Single substitutions in a nanobody designed against nitrogen regulatory protein P-II

The target is nitrogen regulatory protein P-II from the Terrabacteria group: MKLMVFILNKVEVLEDLLREFNTAGIHGATILTSTGMARALHGNDEESPLFGSLRALLDPGREENRTLLLVLRDEQVHAAVSVIQGVVGDLNKPDTGIVFTLPIDLVEGVRK

The starting nanobody, numbered sequentially rather than by an antibody scheme, is: EVQLVESGGGLVQAGGSLRLSCVASGITSLSPYMAWYRQPPGNERDWVATIVRDYINYADSVKGRFTVSRDNAKNTLYLQMNSLEPEDTATYYCWDGKRDIWGQGTLVTVSS

Modelled complex:
């Protein structure tokens, strides 16, 4: 089993991504709201304090991204990466996201 | 009752070509998510290629030499293998990622 961590910067495609995971037989993901260091450091880089305050009021989550945690069988890892690339596009492009996996020594509570 | 049957394997000289077929039975259409894997003798199963709808991704070791295609009218997934090398010797498996179903495999032997 592998833990996949996908940091999704293009939050607008999240629903499409989840739908494509389901089509691919990947039925479980935990979704966390998260913020990257670059966005956290530039979050107050506004020319006007009034605009910054108004933007925060109207769009309080605009600098956040999503972190998806997936517990996958080893053969599903490339599957999940292919789904991500199909929905998000080339991950090497700026501001798209990053995906990686870690081996899991022990897992309980997975349906199967 | 859904079954995948691979065919088209055999012995081929280095530099040669083969086309593998994966015929799906017991369904009305191929899964939108399918993949090719291979297992070299005495080794673990390696990912070869994935197709998710129209998006196709390849392992670095086969990119440019292998091509995946599908014929939905025949419920068949293909793997066109060109410029074969001895390192491509393996049993090749078709995988339905949505249903988690594997074919029986077809042996490809590439002689130098």
């Amino acid at each position: 089993m592998k833990l996949m961590v996908f940091i999704l910067n293009k939050v607008e495609v999240l629903e499409d991504l989840l739908r494509e995971f389901n089509t691919a037989g990947i039925h479980g993901a935990t979704i966390l709201t998260s913020t990257g260091m670059a966005r956290a450091l530039h979050g107050n880089d506004e020319e006007s304090p009034l605009f910054g305050s108004l933007r925060a009021l109207l769009d309080p989550g605009r600098e956040e991204n999503r972190t998806l945690l997936l517990v996958l069988r080893d053969e599903q890892v490339h599957a999940a990466v292919s789904v991500i690339q199909g929905v998000v596009g080339d991950l090497n492009k700026p501001d798209t996201g990053i995906v990686f996996t870690l081996p899991i020594d022990l897992v309980e509570g997975v349906r199967k | 009752e859904v079954q995948l049957v691979e065919s088209g394997g055999g012995l081929v000289q280095a530099g040669g070509s083969l086309r593998l077929s994966c015929v799906a039975s017991g369904i009305t259409s191929l899964s939108p998510y399918m993949a090719w894997y291979r297992q070299p003798p005495g080794n673990e199963r390696d990912w070869v290629a994935t197709i998710v709808r129209d998006y196709i991704n390849y392992a670095d070791s086969v990119k440019g030499r292998f091509t995946v295609s599908r014929d939905n009218a025949k419920n068949t997934l293909y793997l066109q293998m060109n410029s074969l090398e001895p390192e491509d010797t393996a049993t090749y498996y078709c995988w339905d990622g949505k249903r988690d179903i594997w074919g029986q495999g077809t042996l490809v032997t590439v002689s130098s």

All structures and outcomes described here are computed predictions, and none has been measured.

The first design, K98->W in the binder's CDR3, ranks worse than the starting sequence. The lysine only grazes target residues T23, A24 and G25, and with tryptophan the complex cannot be modelled with confidence. A bulky ring may fit poorly where this target helix gives way to a loop. The starting sequence remains the parent, the design on which the next substitution is made.

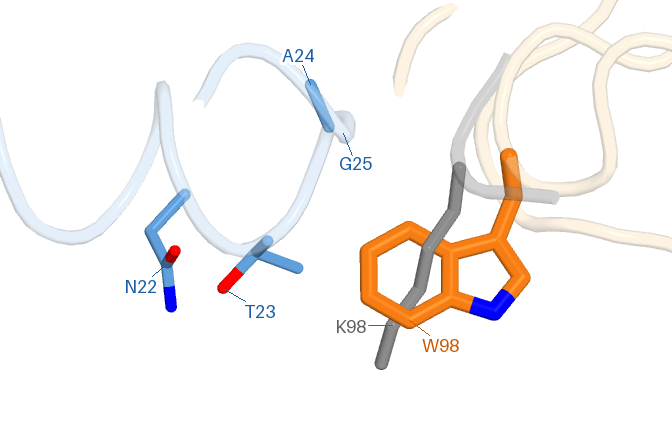
K98->W beside target N22, T23, A24 and G25, with the old side chain in gray, the new one in orange and target residues in blue. In every panel, a dashed line is a polar contact in that particular model; the text follows the consensus of the predictions, so the two can differ.

D100->N, also in CDR3, is predicted to be advantageous. The aspartate forms a salt bridge with target R73 but lies close to the like-charged target E75. Asparagine still rests against R73 and hydrogen-bonds to it, so relief from repulsion plausibly outweighs the lost ion pair. This design becomes the parent.

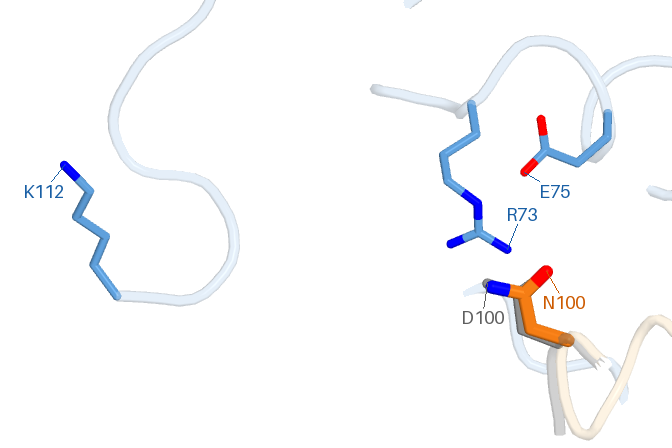
D100->N with target R73, E75 and K112.

With T50->A in CDR2, computed binding goes down. Threonine packs against target A79, whereas alanine loses that contact and merely brushes target S82. The shorter side chain probably leaves a gap against the target helix, and T50 is kept.

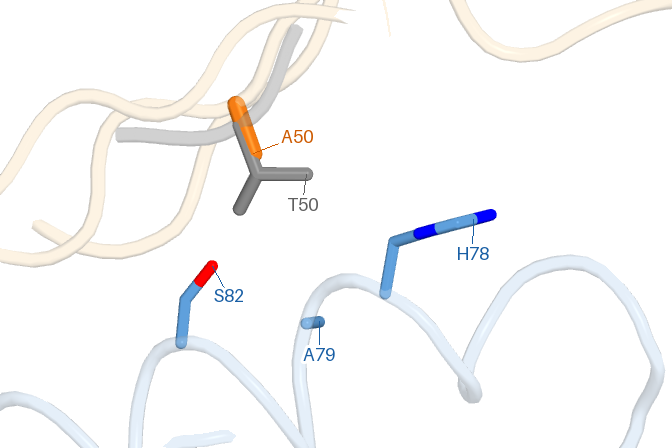
T50->A with target H78, A79 and S82.

At the same position, T50->R ranks far worse than the parent. No reliable arrangement of the complex emerges, so the arginine's contacts are unknown. A long, charged side chain is presumably hard to accommodate in the space threonine fills against the methyl group of target A79.

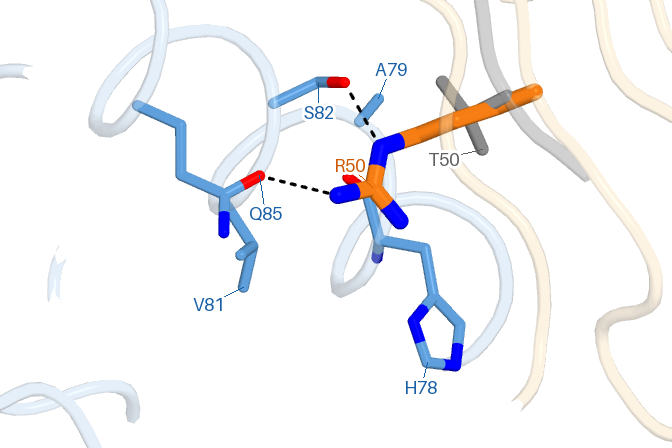
T50->R with target H78, A79, V81, S82 and Q85.

Y33->W in CDR1 is computed to be unfavorable. The tyrosine hydrogen-bonds to target E20 and lies against target T23, A24 and V83, touching both helices at the site. Tryptophan is broader and lacks the hydroxyl. It may not fit the same space, although its pose is too uncertain to show this.

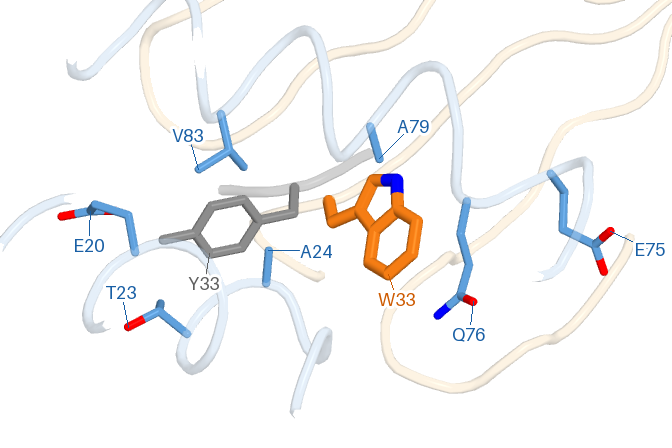
Y33->W amid target residues including E20, T23, A24 and V83.

The T50->L design comes out behind in the prediction. It has no dependable pose to compare with the threonine's packing on target A79. Since alanine, arginine and leucine all fall short, the position appears to suit the compact, branched shape of threonine, and extra hydrophobic bulk is no substitute.

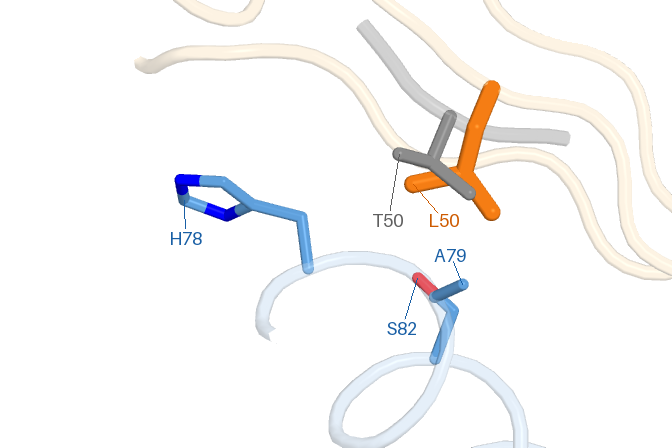
T50->L with target H78, A79 and S82.

Y55->S in CDR2 is predicted to be tolerated, ranking about level with the parent. The tyrosine lies on target S82 and Q85 and hydrogen-bonds to the latter. Serine makes no lasting contact, and the binder's N57 also loses its hydrogen bond to Q85. That these losses cost so little suggests the tyrosine brings little net benefit. The substitution is not carried forward.

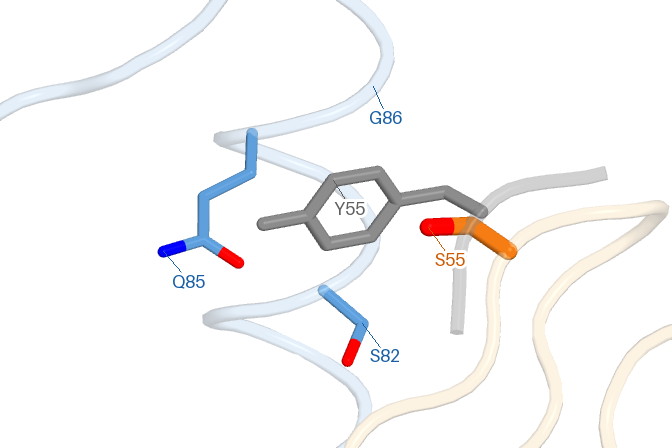
Y55->S with target S82, Q85 and G86.

When K98->Q is made in CDR3, computed binding goes up. Where lysine only skims target T23, A24 and G25, glutamine forms a hydrogen bond to the backbone of T23. Carbonyl groups near the end of a helix often lack partners, and a slim, neutral amide seems better suited to this spot than lysine or tryptophan. The new parent carries Q98 and N100.

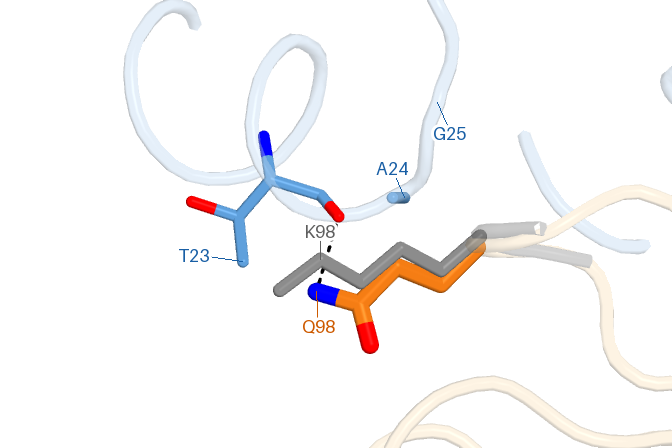
K98->Q with target T23, A24 and G25.

W95->L in CDR3 is predicted to be severely damaging. The tryptophan spreads across target E75, Q76 and A79, and the leucine design cannot be placed on the target with confidence. Leucine is also hydrophobic, so the size and flat face of the indole are probably what matter.

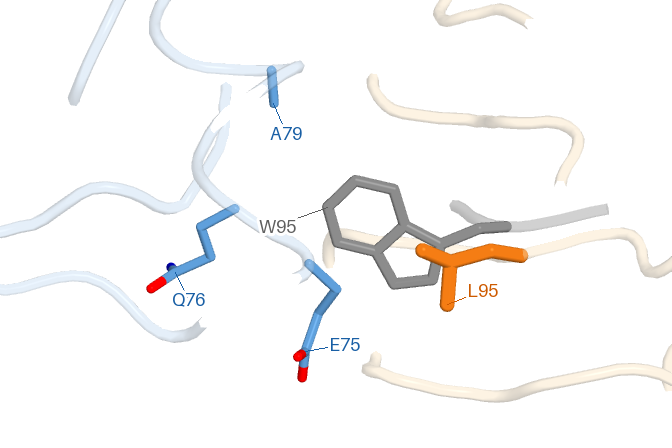
W95->L with target E75, Q76 and A79.

Y55->I in CDR2 ranks far better than the parent. In that parent the tyrosine packs against target Q85 and hydrogen-bonds to it, while isoleucine has only glancing contact with target S82, Q85 and G86. Meanwhile the binder's T50, which lies on S82 in the parent, shifts to target A79. The isoleucine's own contacts do not explain so large a gain, though a β-branched residue may help the loop settle more favorably. I55 joins Q98 and N100 in the parent.

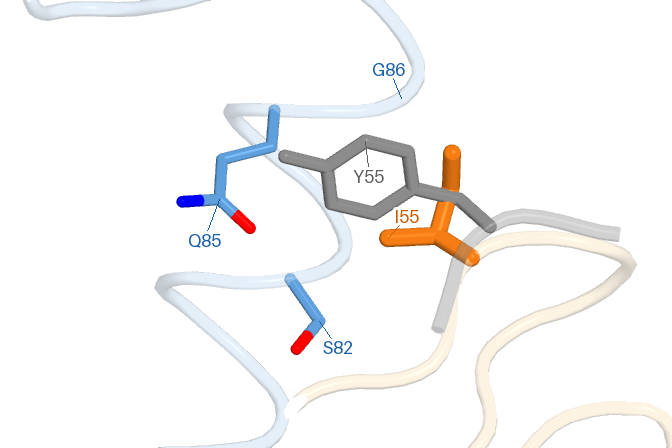
Y55->I with target S82, Q85 and G86.

Against this parent, Y33->F comes out behind in the prediction. Phenylalanine preserves the ring's packing against target E20, T23, A24 and V83 but cannot hydrogen-bond to E20. Because only the hydroxyl is removed, the likely reading is that a ring lying this close to the carboxylate does better when it can donate a hydrogen bond.

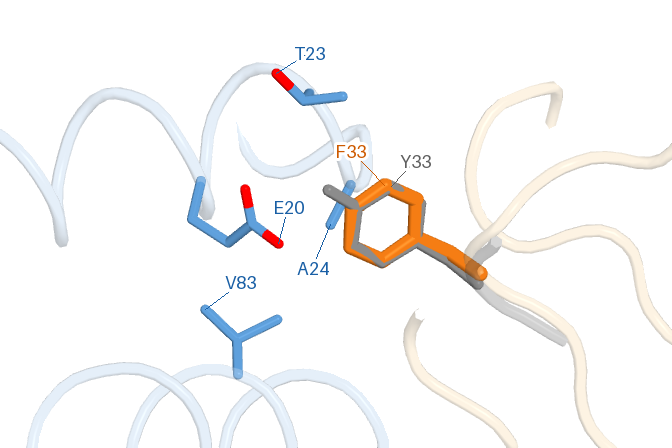
Y33->F with target E20, T23, A24 and V83.

Computed binding goes down sharply with N57->L in CDR2. The asparagine hydrogen-bonds to target S82 and Q85, and leucine replaces those bonds with packing against target V81 and S82. The two side chains are similar in size, which points to the polar amide as the feature this part of the helix rewards.

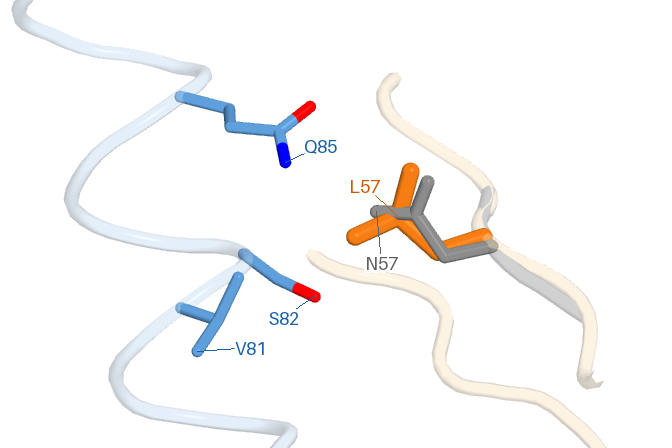
N57->L with target V81, S82 and Q85.

Y33->Q is computed to be strongly unfavorable. Glutamine touches target A24 and A79, giving up the tyrosine's hydrogen bond to target E20 and its packing on E20, T23 and V83. One interpretation is that the flexible chain carries its amide into a nonpolar patch where it finds no partner.

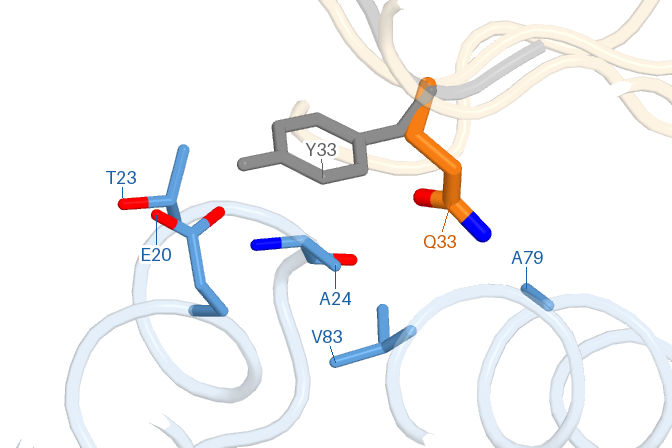
Y33->Q with target E20, T23, A24, A79 and V83.

The W95->K design ranks far worse than the parent. A lysine could in principle pair with target E75, but the prediction settles on no trustworthy pose. As with leucine, the likely cost is the loss of the broad ring that covers target E75, Q76 and A79, for which a complementary charge does not appear to compensate.

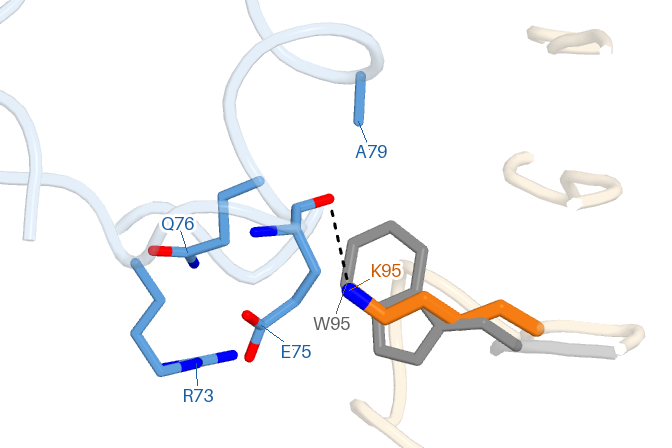
W95->K with target R73, E75, Q76 and A79.

Y33->N leaves computed binding essentially unchanged. Asparagine loses the tyrosine's contacts with target E20, T23 and V83, but stays against target A24 and hydrogen-bonds to its backbone. The binder also gains packing elsewhere, with V52 on target A79 and I55 on target S82. These gains may offset the missing ring, and the shorter amide finds the partner that glutamine lacks. The parent retains Y33.

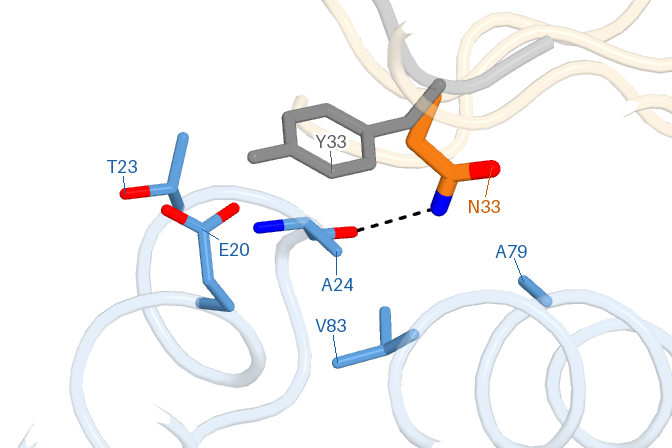
Y33->N with target E20, T23, A24, A79 and V83.

V52->K in CDR2 comes out far behind in the prediction. Valine sits against target S82 and V83, while the lysine design yields no credible model of the complex. A short, nonpolar side chain suits such close packing, and lysine would probably crowd the helix or bury its charge.

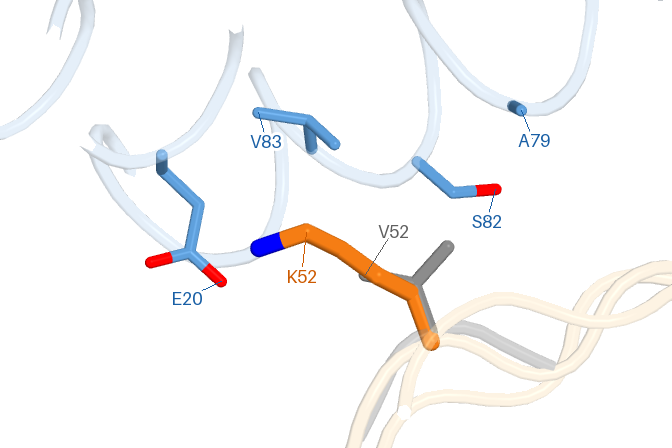
V52->K laid onto the parent's pose, with target E20, A79, S82 and V83.

R53->S, at the neighboring position, is predicted to be highly damaging. Arginine lies along target E20 and forms a salt bridge with it. Serine keeps no consistent contact with the target, and the binder's Y33 loses its packing on E20 as well. The arginine thus seems both to supply a complementary charge and to hold the glutamate against the tyrosine.

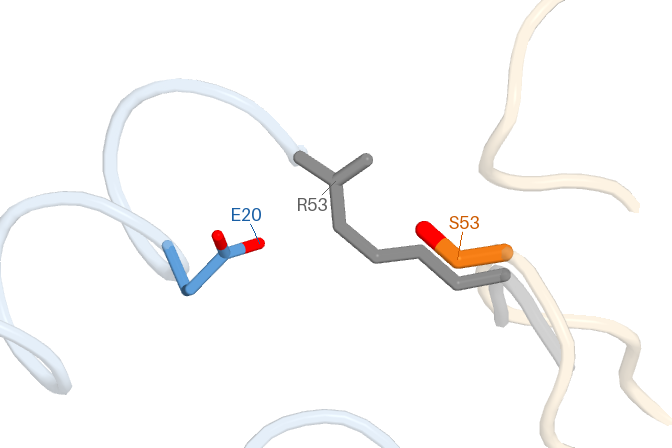
R53->S with target E20.

With Y33->R, computed binding goes down steeply. The tyrosine's contacts with target E20, T23, A24 and V83 give way to an uncertain pose. Although E20 is acidic, it already pairs with the binder's R53, and another long cation may be poorly accommodated over the nonpolar A24 and V83.

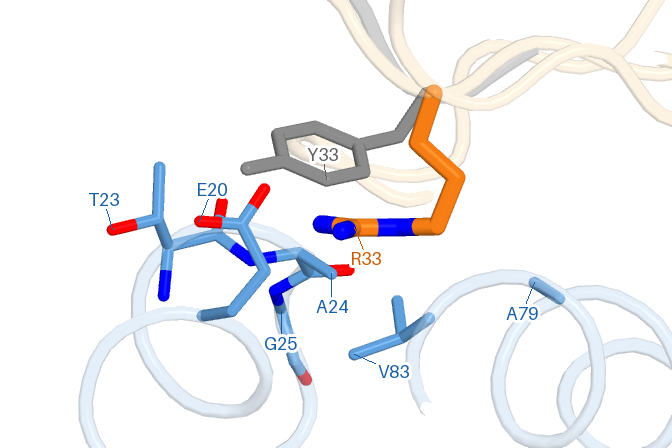
Y33->R laid onto the parent's pose, with target E20, T23, A24, G25, A79 and V83.

Y33->S ranks about the same as the parent. Of the tyrosine's contacts, serine keeps only the packing on target A24, but the binder's P32 now meets target T23 and its I55 meets target S82. As with asparagine, a small polar residue appears to let neighboring positions close in, so neither the ring nor its bond to target E20 looks indispensable. The substitution is not adopted.

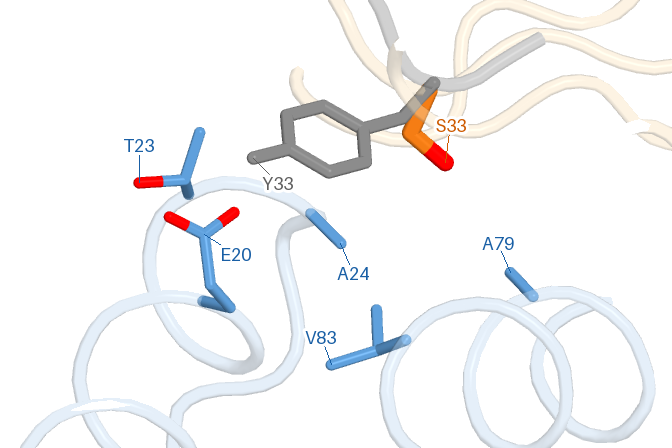
Y33->S with target E20, T23, A24, A79 and V83.

The best design overall is Y55->I/K98->Q/D100->N, which ranks far better than the starting nanobody and has a confidently predicted interface. Its sequence is: EVQLVESGGGLVQAGGSLRLSCVASGITSLSPYMAWYRQPPGNERDWVATIVRDIINYADSVKGRFTVSRDNAKNTLYLQMNSLEPEDTATYYCWDGQRNIWGQGTLVTVSS

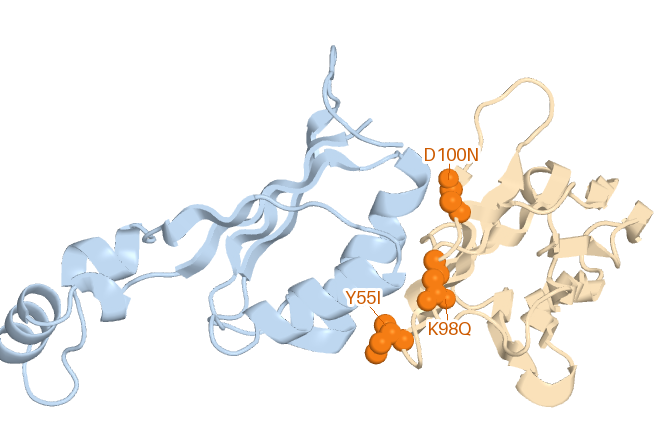
The final complex, with the target in pale blue, the binder in pale orange and the side chains of Y55->I/K98->Q/D100->N as orange spheres.

Taken together, the predictions favor a binder that packs closely on the target helix running from E75 to G86 and reaches across to target E20, T23 and A24. On the binder, they favor a broad aromatic at 95 over target E75, Q76 and A79, a compact threonine at 50 against A79, and a small nonpolar valine at 52 against target S82 and V83. Polar partners matter too, with R53 pairing with target E20 and N57 hydrogen-bonding to target S82 and Q85. In the binder's framework, Y37 and W102 contact target E75 and W47 contacts target H78, but no substitution tests their importance.

Around this core, the predictions prefer neutral amides at binder positions 98 and 100, the first for the backbone of target T23 and the second for target R73. They prefer isoleucine at 55 to tyrosine, for reasons its contacts leave open. At 33 they favor tyrosine or, about equally, a small polar asparagine or serine, and disfavor phenylalanine, tryptophan and especially glutamine and arginine. They also weigh against an acidic residue near target E75, tryptophan at 98, shrinking or enlarging T50, long cations at 50, 52 or 95, leucine in place of W95 or N57, and loss of the R53 salt bridge.